# Shaping a minibinder against a YlxP-like protein

The target is a YlxP-like protein from Clostridiaceae, and the sequence used here may be just one domain of it. The binding site spans a helix, a short loop and neighbouring strands near the C-terminus. It is rich in acidic side chains, with some hydrophobic and basic ones among them.

Target sequence: MIHEGVAVLTFRVAYVHSLKEKRSIVSSMKSKVRSKYNVSVIEADHQDVHQSIVLALSVISTSKDMVESTLQNITEFLLQQFDVELMGEEYYRENY

Starting binder, a 90-residue helical miniprotein: MSRYRRLRDVLAAAADERYEEARDLFLEAIDEYKKEFDSSESREYFESVVRSMASRLRFRAENLGSEQKAALLDLADFFEEEGRKVAAGR

Here is the predicted structure of the unmutated complex.
């Protein structure tokens, strides 16, 4: 059985004052996540909001525990690597 | 969200299936953090942190057997209710 997990994470970046600065941070967040984890990552919303970042992450595994731990490890990794506030997280799962 | 470090102890107790301790630690943390709120915005942000925490517990609960799942969902509901009280100034 294949398990899919999706996390939608909303971050606030209070110190950012332009979309150019925000896009640089988003690019770095996506790059660092991709370099460490085997996941799909996108900016899912708020592309034109300079102090808000919405990322969506998708992971698949034959272990539902691995899906849960990977998504939560990525969330903590992002909070460690970037000066951001976590404003929300939503989780979704599917089986195949 | 390292701002609320005491919540790490709450989550650790919950992960160890020590739900009564997790409740007690959470209430103790709220009592301490309430002394620091200086606006409705700071209370609302704390509620969002608590909602995030509850979301993690609910996601984990789906990996558990029915008895442990029910207990963890009850704990998540408890955290969210207390967070709503904080946001309302209670």
């Amino acid at each position: 059985m294949i398990h899919e997990g999706v996390a939608v994470l909303t971050f606030r970046v209070a110190y950012v004052h332009s979309l150019k600065e925000k896009r640089s941070i988003v690019s770095s967040m996506k790059s660092k996540v991709r370099s460490k984890y085997n996941v799909s990552v996108i900016e899912a919303d708020h592309q034109d909001v300079h102090q808000s970042i919405v990322l969506a992450l998708s992971v698949i595994s034959t272990s539902k525990d691995m899906v849960e731990s990977t998504l939560q490890n990525i969330t903590e990794f992002l909070l460690q690597q970037f000066d951001v506030e976590l404003m929300g997280e939503e989780y979704y799962r599917e089986n195949y | 969200m390292s701002r609320y470090r005491r919540l790490r102890d709450v989550l650790a107790a919950a992960a160890d299936e020590r739900y009564e301790e997790a409740r007690d630690l959470f209430l103790e943390a709220i009592d301490e953090y309430k002394k620091e709120f200086d606006s409705s915005e700071s209370r609302e942000y704390f509620e969002s942190v608590v909602r995030s925490m509850a979301s993690r517990l609910r996601f984990r609960a789906e990996n558990l057997g029915s008895e442990q799942k029910a207990a963890l969902l009850d704990l998540a509901d408890f955290f969210e209710e207390e967070g709503r009280k904080v946001a309302a100034g209670r």

All structures and effects on binding here are computed, not measured.

The starting binder meets the target through its own helix 3. Binder Y45 lies against target E85 and M87, while binder S52, S55 and R56 gather around target E89. Farther along, binder F59 rests on target E68, L71, Y91 and R93, and binder N63 reaches target K64, D65 and R93.

Substitutions are always in the binder. Each variant is made from, and compared with, the working design, meaning the best one so far.

## Helix 3 and the surface beneath it

Predicted binding by the M53R+L64R variant far surpasses that of the starting design. Neither original side chain has a steady target contact. Binder R53 now lies against target L86, hydrogen bonds to its backbone and forms a salt bridge with target E89, while binder R64 pairs with target D65 and E68. Binder S2 and R3 also pick up hydrogen bonds to target E85, although binder Y45 loses its contact with that residue and binder N63 its bond to target D65.

Long, positive side chains plausibly suit this acidic surface, but the gain cannot be divided between the two arginines. Both enter the working design.

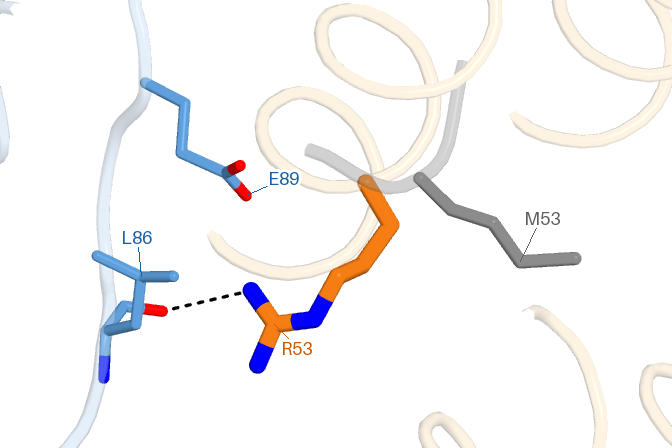
M53R beside target L86 and E89, with the old side chain in gray, the new one in orange and target residues in blue. Here and below, any dashes link polar atoms that lie close in one sampled model; some don't hold up in repeat predictions, and the text doesn't count them.

The S52V+R56A+R64V form of the binder is predicted to grip the target far less tightly. In the working design, binder S52 hydrogen bonds to target E89, binder R56 bridges target E76 and E89, and binder R64 pairs with target D65 and E68. Valine and alanine side chains can do none of this, and the variant has no reliable placement on the target. The combined loss of polar partners is a likely cause.

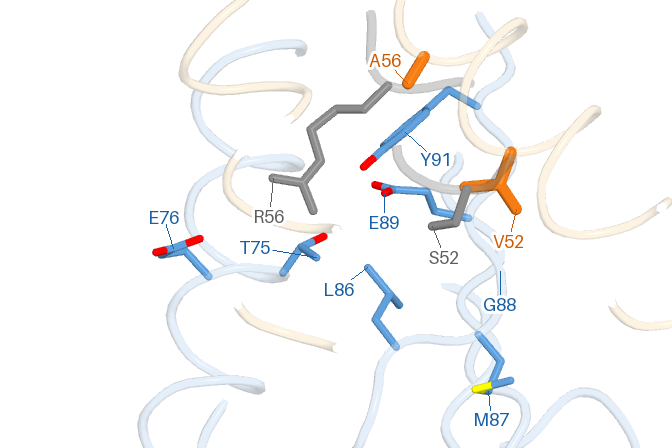
S52V and R56A, with target residues including E76, G88, E89 and Y91.

Next comes S52N+R53M, and the computed outcome is a steep decline in binding. No convincing complex emerges. Methionine cannot keep the arginine's bonds to target L86 and E89, and asparagine may be too large where the serine sits against target G88 and E89. Either could be responsible, and the working design keeps S52 and R53.

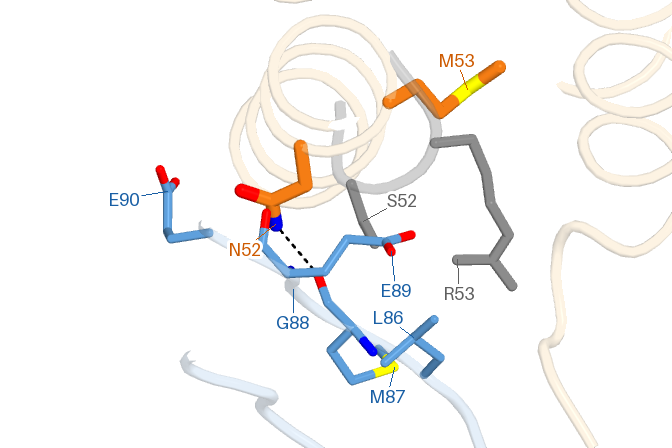
S52N and R53M beside the target stretch from L86 to E90.

After Y45D, the binder is predicted to bind tighter. The tyrosine lies against target R12 and M87. Aspartate keeps the M87 contact and makes a salt bridge with R12, so the gain probably comes from giving that positive charge a partner. Even on a mostly acidic site, the local charge is the one to match. D45 joins the working design.

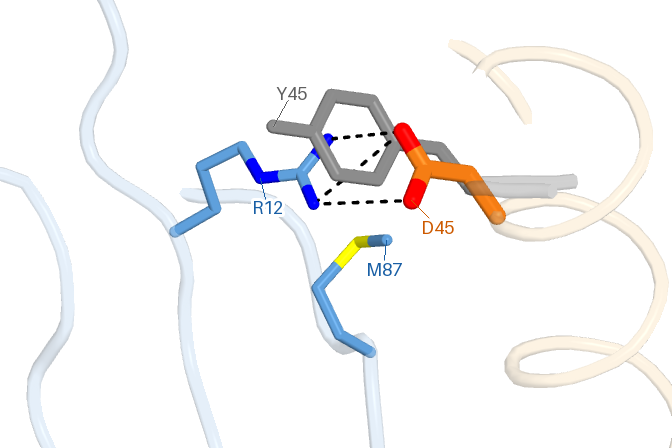
Y45D with target R12 and M87.

R53V+F59M is expected to lower affinity sharply, and it leaves the docking uncertain. Valine has neither the reach nor the charge that binder R53 brings to target L86 and E89. Methionine is still hydrophobic, but lacks the flat ring that binder F59 sets against target L71 and Y91. The two effects cannot be separated here.

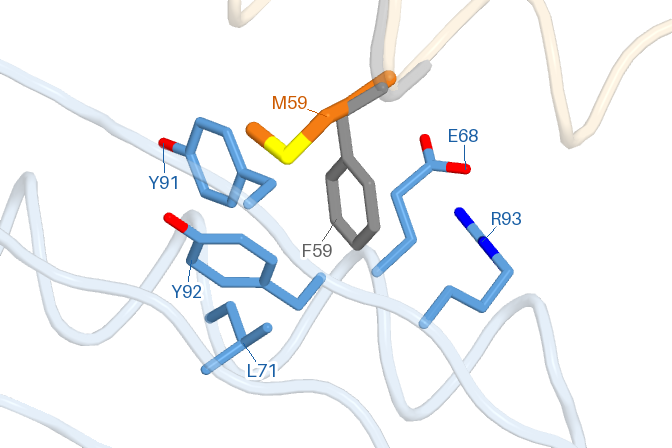
F59M, with the variant laid onto the earlier design's pose, near target E68, L71, Y91 and R93.

The D45E+S52W+F59L variant shows greatly reduced binding in the prediction, with no dependable binding mode. Glutamate preserves the charge facing target R12, at a longer reach. Tryptophan puts great bulk where serine fits against target G88 and E89, and leucine removes the ring beside target Y91. Crowding and poorer packing are both reasonable suspects, and all three substitutions are dropped.

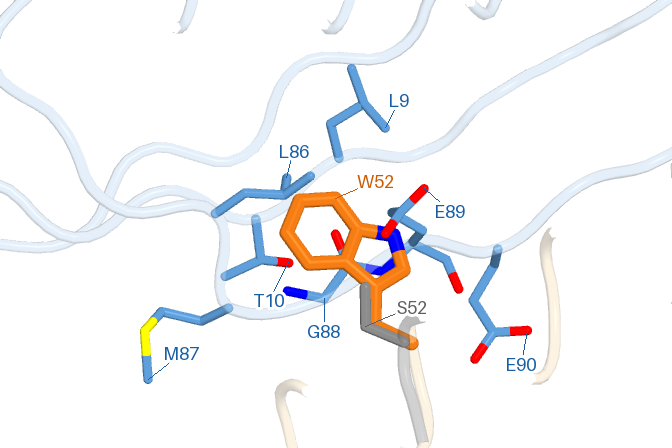
S52W, with the variant laid onto the earlier design's pose, near target residues including M87, G88 and E89.

## The N-terminus, the strand and the outer surface

Modelled binding by the M1G+S55N variant exceeds that of the working design. Binder M1 only grazes target D83 and E85, whereas G1 makes a backbone-to-backbone hydrogen bond with target V84, and binder S2 adds a backbone bond to target E85. Binder N55 keeps the serine's bond to the backbone of target E89 and also reaches target E90.

Glycine's flexibility may help the chain end settle, and asparagine's amide can serve more partners than a hydroxyl. Both are carried forward, with neither tested alone.

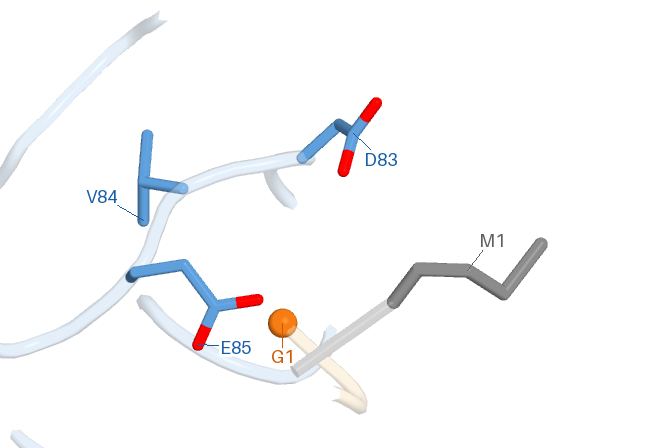
M1G beside target D83, V84 and E85.

The D9R+D38T+E47R form is predicted to hold the target more tightly. None of these positions has a steady target contact before or after, and binder R8 even loses a salt bridge with target E76, so the contacts do not explain the gain. One possibility is that a less negative binder suits the acidic site. All three enter the working design.

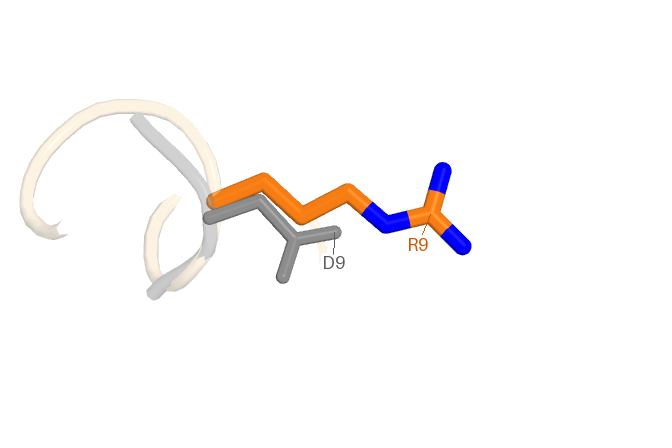
D9R, with no target residue close enough to be drawn.

## The far end of helix 3

The next substitution is F59R, and the predicted result is a large drop in binding. The phenylalanine fits among target E68, L71, Y91 and R93, and its backbone hydrogen bonds to R93. With arginine, the binder has no trustworthy docked position.

This substitution stands alone, so the effect belongs to position 59. Despite the nearby E68, the spot probably needs a hydrophobic ring, and a positive charge may also be repelled by target R93. F59 stays.

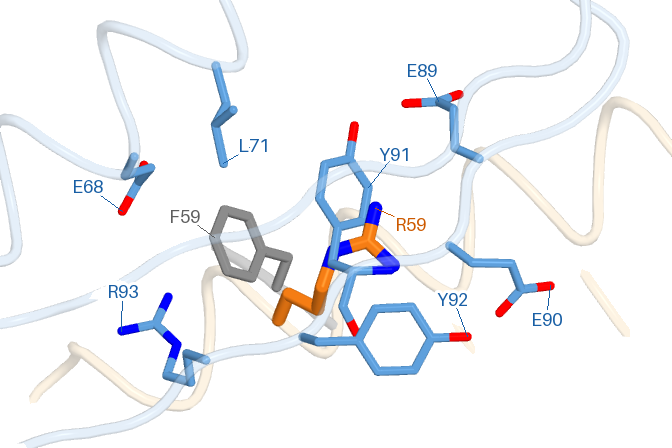
F59R, with the variant laid onto the earlier design's pose, near target residues including E68, L71, Y91 and R93.

After L11I+N63S+E82Q, the binder is expected to bind more loosely. Binder positions 11 and 82 have no steady target contact with either residue. Binder N63, however, hydrogen bonds to target E68, R93 and the backbone of K64, and the shorter serine merely rests against K64. Binder F59 also loses its backbone bond to target R93, and binder E62 its contact there. A new contact between binder R56 and target Q72 evidently does not compensate.

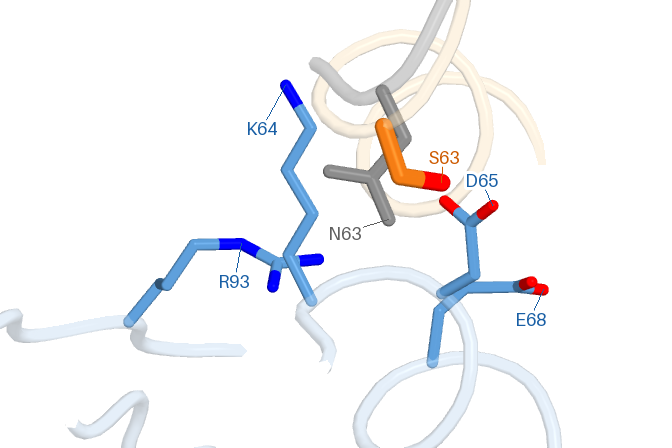
N63S with target K64, D65, E68 and R93.

S48K+N63S is expected to lower affinity. Serine and lysine alike only brush target M87 from binder position 48. Binder S63 again gives up the asparagine's hydrogen bonds, with the same losses at target R93. Binder D45 also slips off target M87, and binder R3 comes near the like charge of target R12. Binder R8 and R56 gain contacts with target E76 and Q72 respectively, but the variant is set aside.

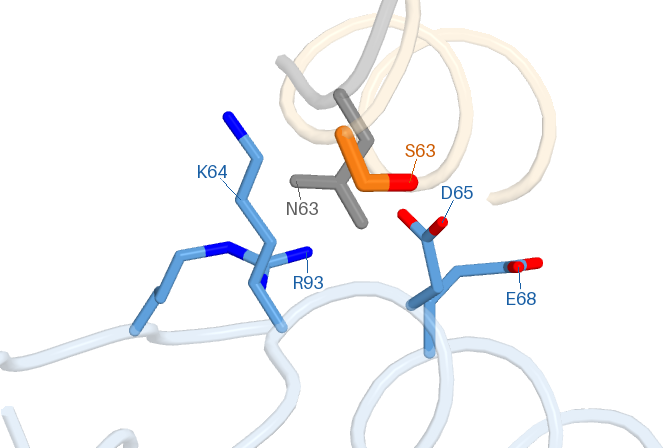
N63S, from the variant that also carries S48K, near target K64, D65, E68 and R93.

The L11I+R51K+N63S variant shows reduced computed binding. Binder positions 11 and 51 make no steady target contact before or after. This time binder S63 finds a hydrogen bond to target D65, and binder R56 again touches target Q72, but the asparagine's bonds and the contacts of binder F59's backbone and E62 with target R93 are lost.

N63S is never tested alone, yet the same losses recur with different companions. That suggests the asparagine's reach helps secure this end of the helix, and the working design retains it.

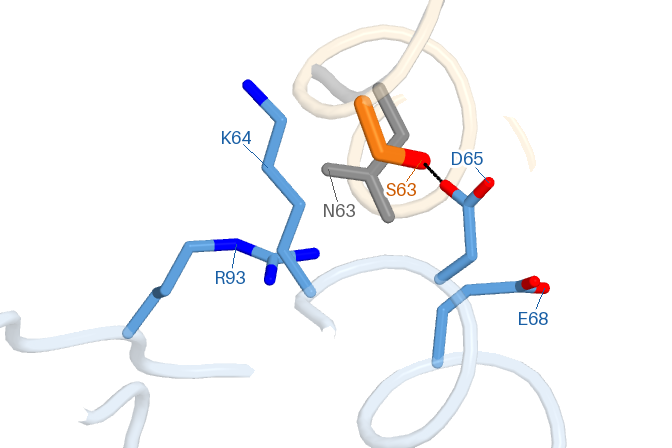
N63S, from the variant that also carries L11I and R51K, near target K64, D65, E68 and R93.

Predicted binding by the R56A+N63E variant falls far behind that of the working design. Binder A56 trades the arginine's salt bridges with target E76 and E89 for a backbone bond to target Q72. Binder E63 forms a salt bridge with target R93, but no longer hydrogen bonds to target K64 or E68. Binder R53 picks up target E76 while letting go of L86, binder R8 touches target Q80, and binder F59 loses its backbone bond to target R93.

The new contacts appear to be poor replacements for the original network. Both substitutions also make the binder more negative opposite an acidic surface, so either may contribute.

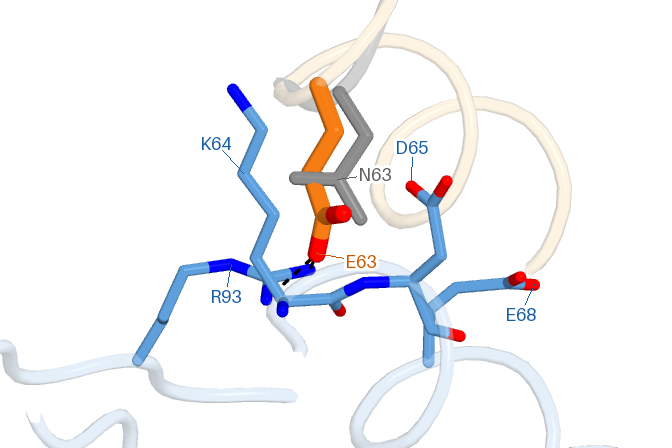
N63E with target K64, D65, E68 and R93.

## The periphery and the face of helix 3

The L11I+S40P form is predicted to grip the target about as tightly as the working design. Neither position has a steady target contact, with old or new residue, which fits the lack of effect. It also suggests that L11I contributed little to the earlier declines. The pair is not adopted.

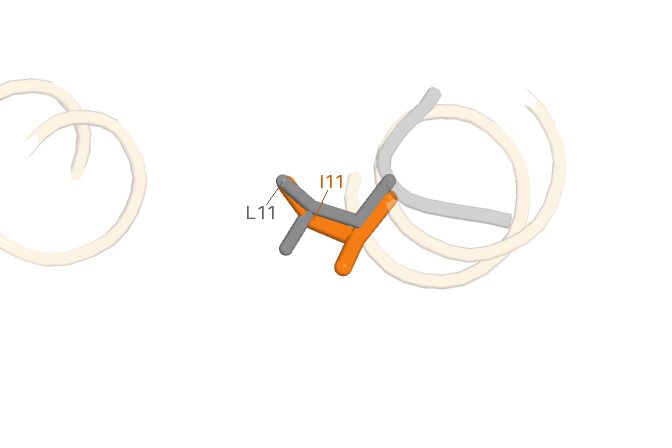
L11I, with no target residue near enough to be shown.

With S66P, the computed outcome for binding is essentially no change. Binder position 66, at the start of helix 4, makes no steady target contact as serine or proline. Proline is often tolerated in a helix's first turn, which may apply here. The working design keeps the serine.

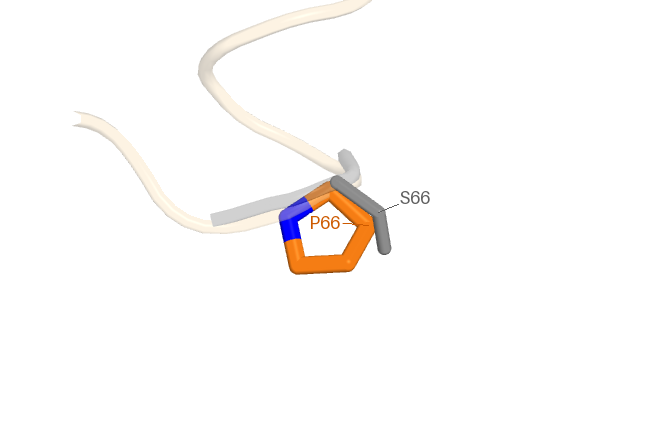
S66P, with no target residue close enough to be drawn.

After N55A+E62K, the binder is predicted to bind less tightly. Binder A55 only skims target E89 and Y91, losing the asparagine's hydrogen bonds to the E89 backbone and to E90. Binder K62 still lies against target R93, as the glutamate does, but now brings a like charge. Either change could explain the decline, which comes despite a new backbone bond from binder G1 to target F82 and a contact between binder R56 and target Q72. Neither is kept.

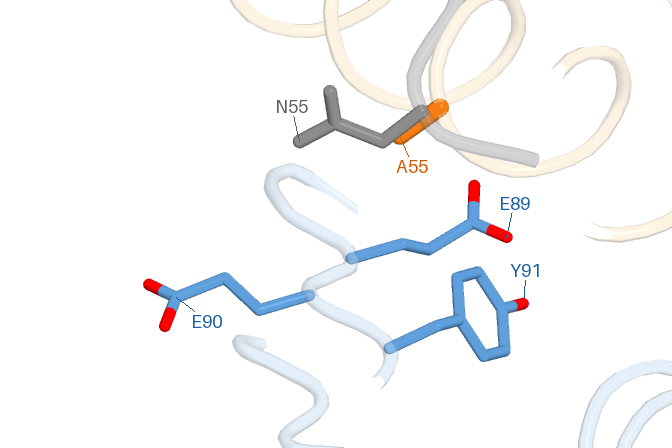
N55A beside target E89, E90 and Y91.

## The complete interface

The best design overall carries M1G+D9R+D38T+Y45D+E47R+M53R+S55N+L64R. Its predicted binding is far better than that of the starting design, and its interface is modelled with confidence.

Final sequence: GSRYRRLRRVLAAAADERYEEARDLFLEAIDEYKKEFTSSESREDFRSVVRSRANRLRFRAENRGSEQKAALLDLADFFEEEGRKVAAGR

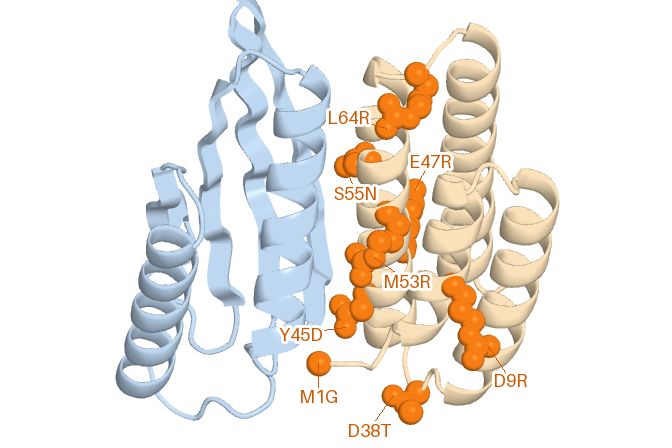
The whole final complex, with the target in pale blue, the binder in pale orange and side chains that differ from the start as orange spheres.

The predictions favor a helix that matches this target's chemistry spot by spot. Around target E89, they favor a small hydrogen-bonding serine at binder position 52, arginines at 53 and 56, and asparagine at 55, which also reaches target E90. Binder R64 pairs with target E68, while target R12 calls for the opposite charge, an aspartate at binder position 45.

At the far end, they favor phenylalanine at binder position 59, against target L71 and Y91, and asparagine at 63, linking target K64, E68 and R93. At the N-terminus, the binder's backbone bonds to target D83 and E85, with glycine as the first residue.

The clearest thing to avoid is arginine in place of binder F59. Evidence from combined substitutions also argues against enlarging S52, replacing the interface arginines with nonpolar residues, swapping N63 for serine or glutamate, and removing the amide at 55 while making 62 positive. Away from the interface, the predictions leave more freedom and may favor a less acidic binder surface.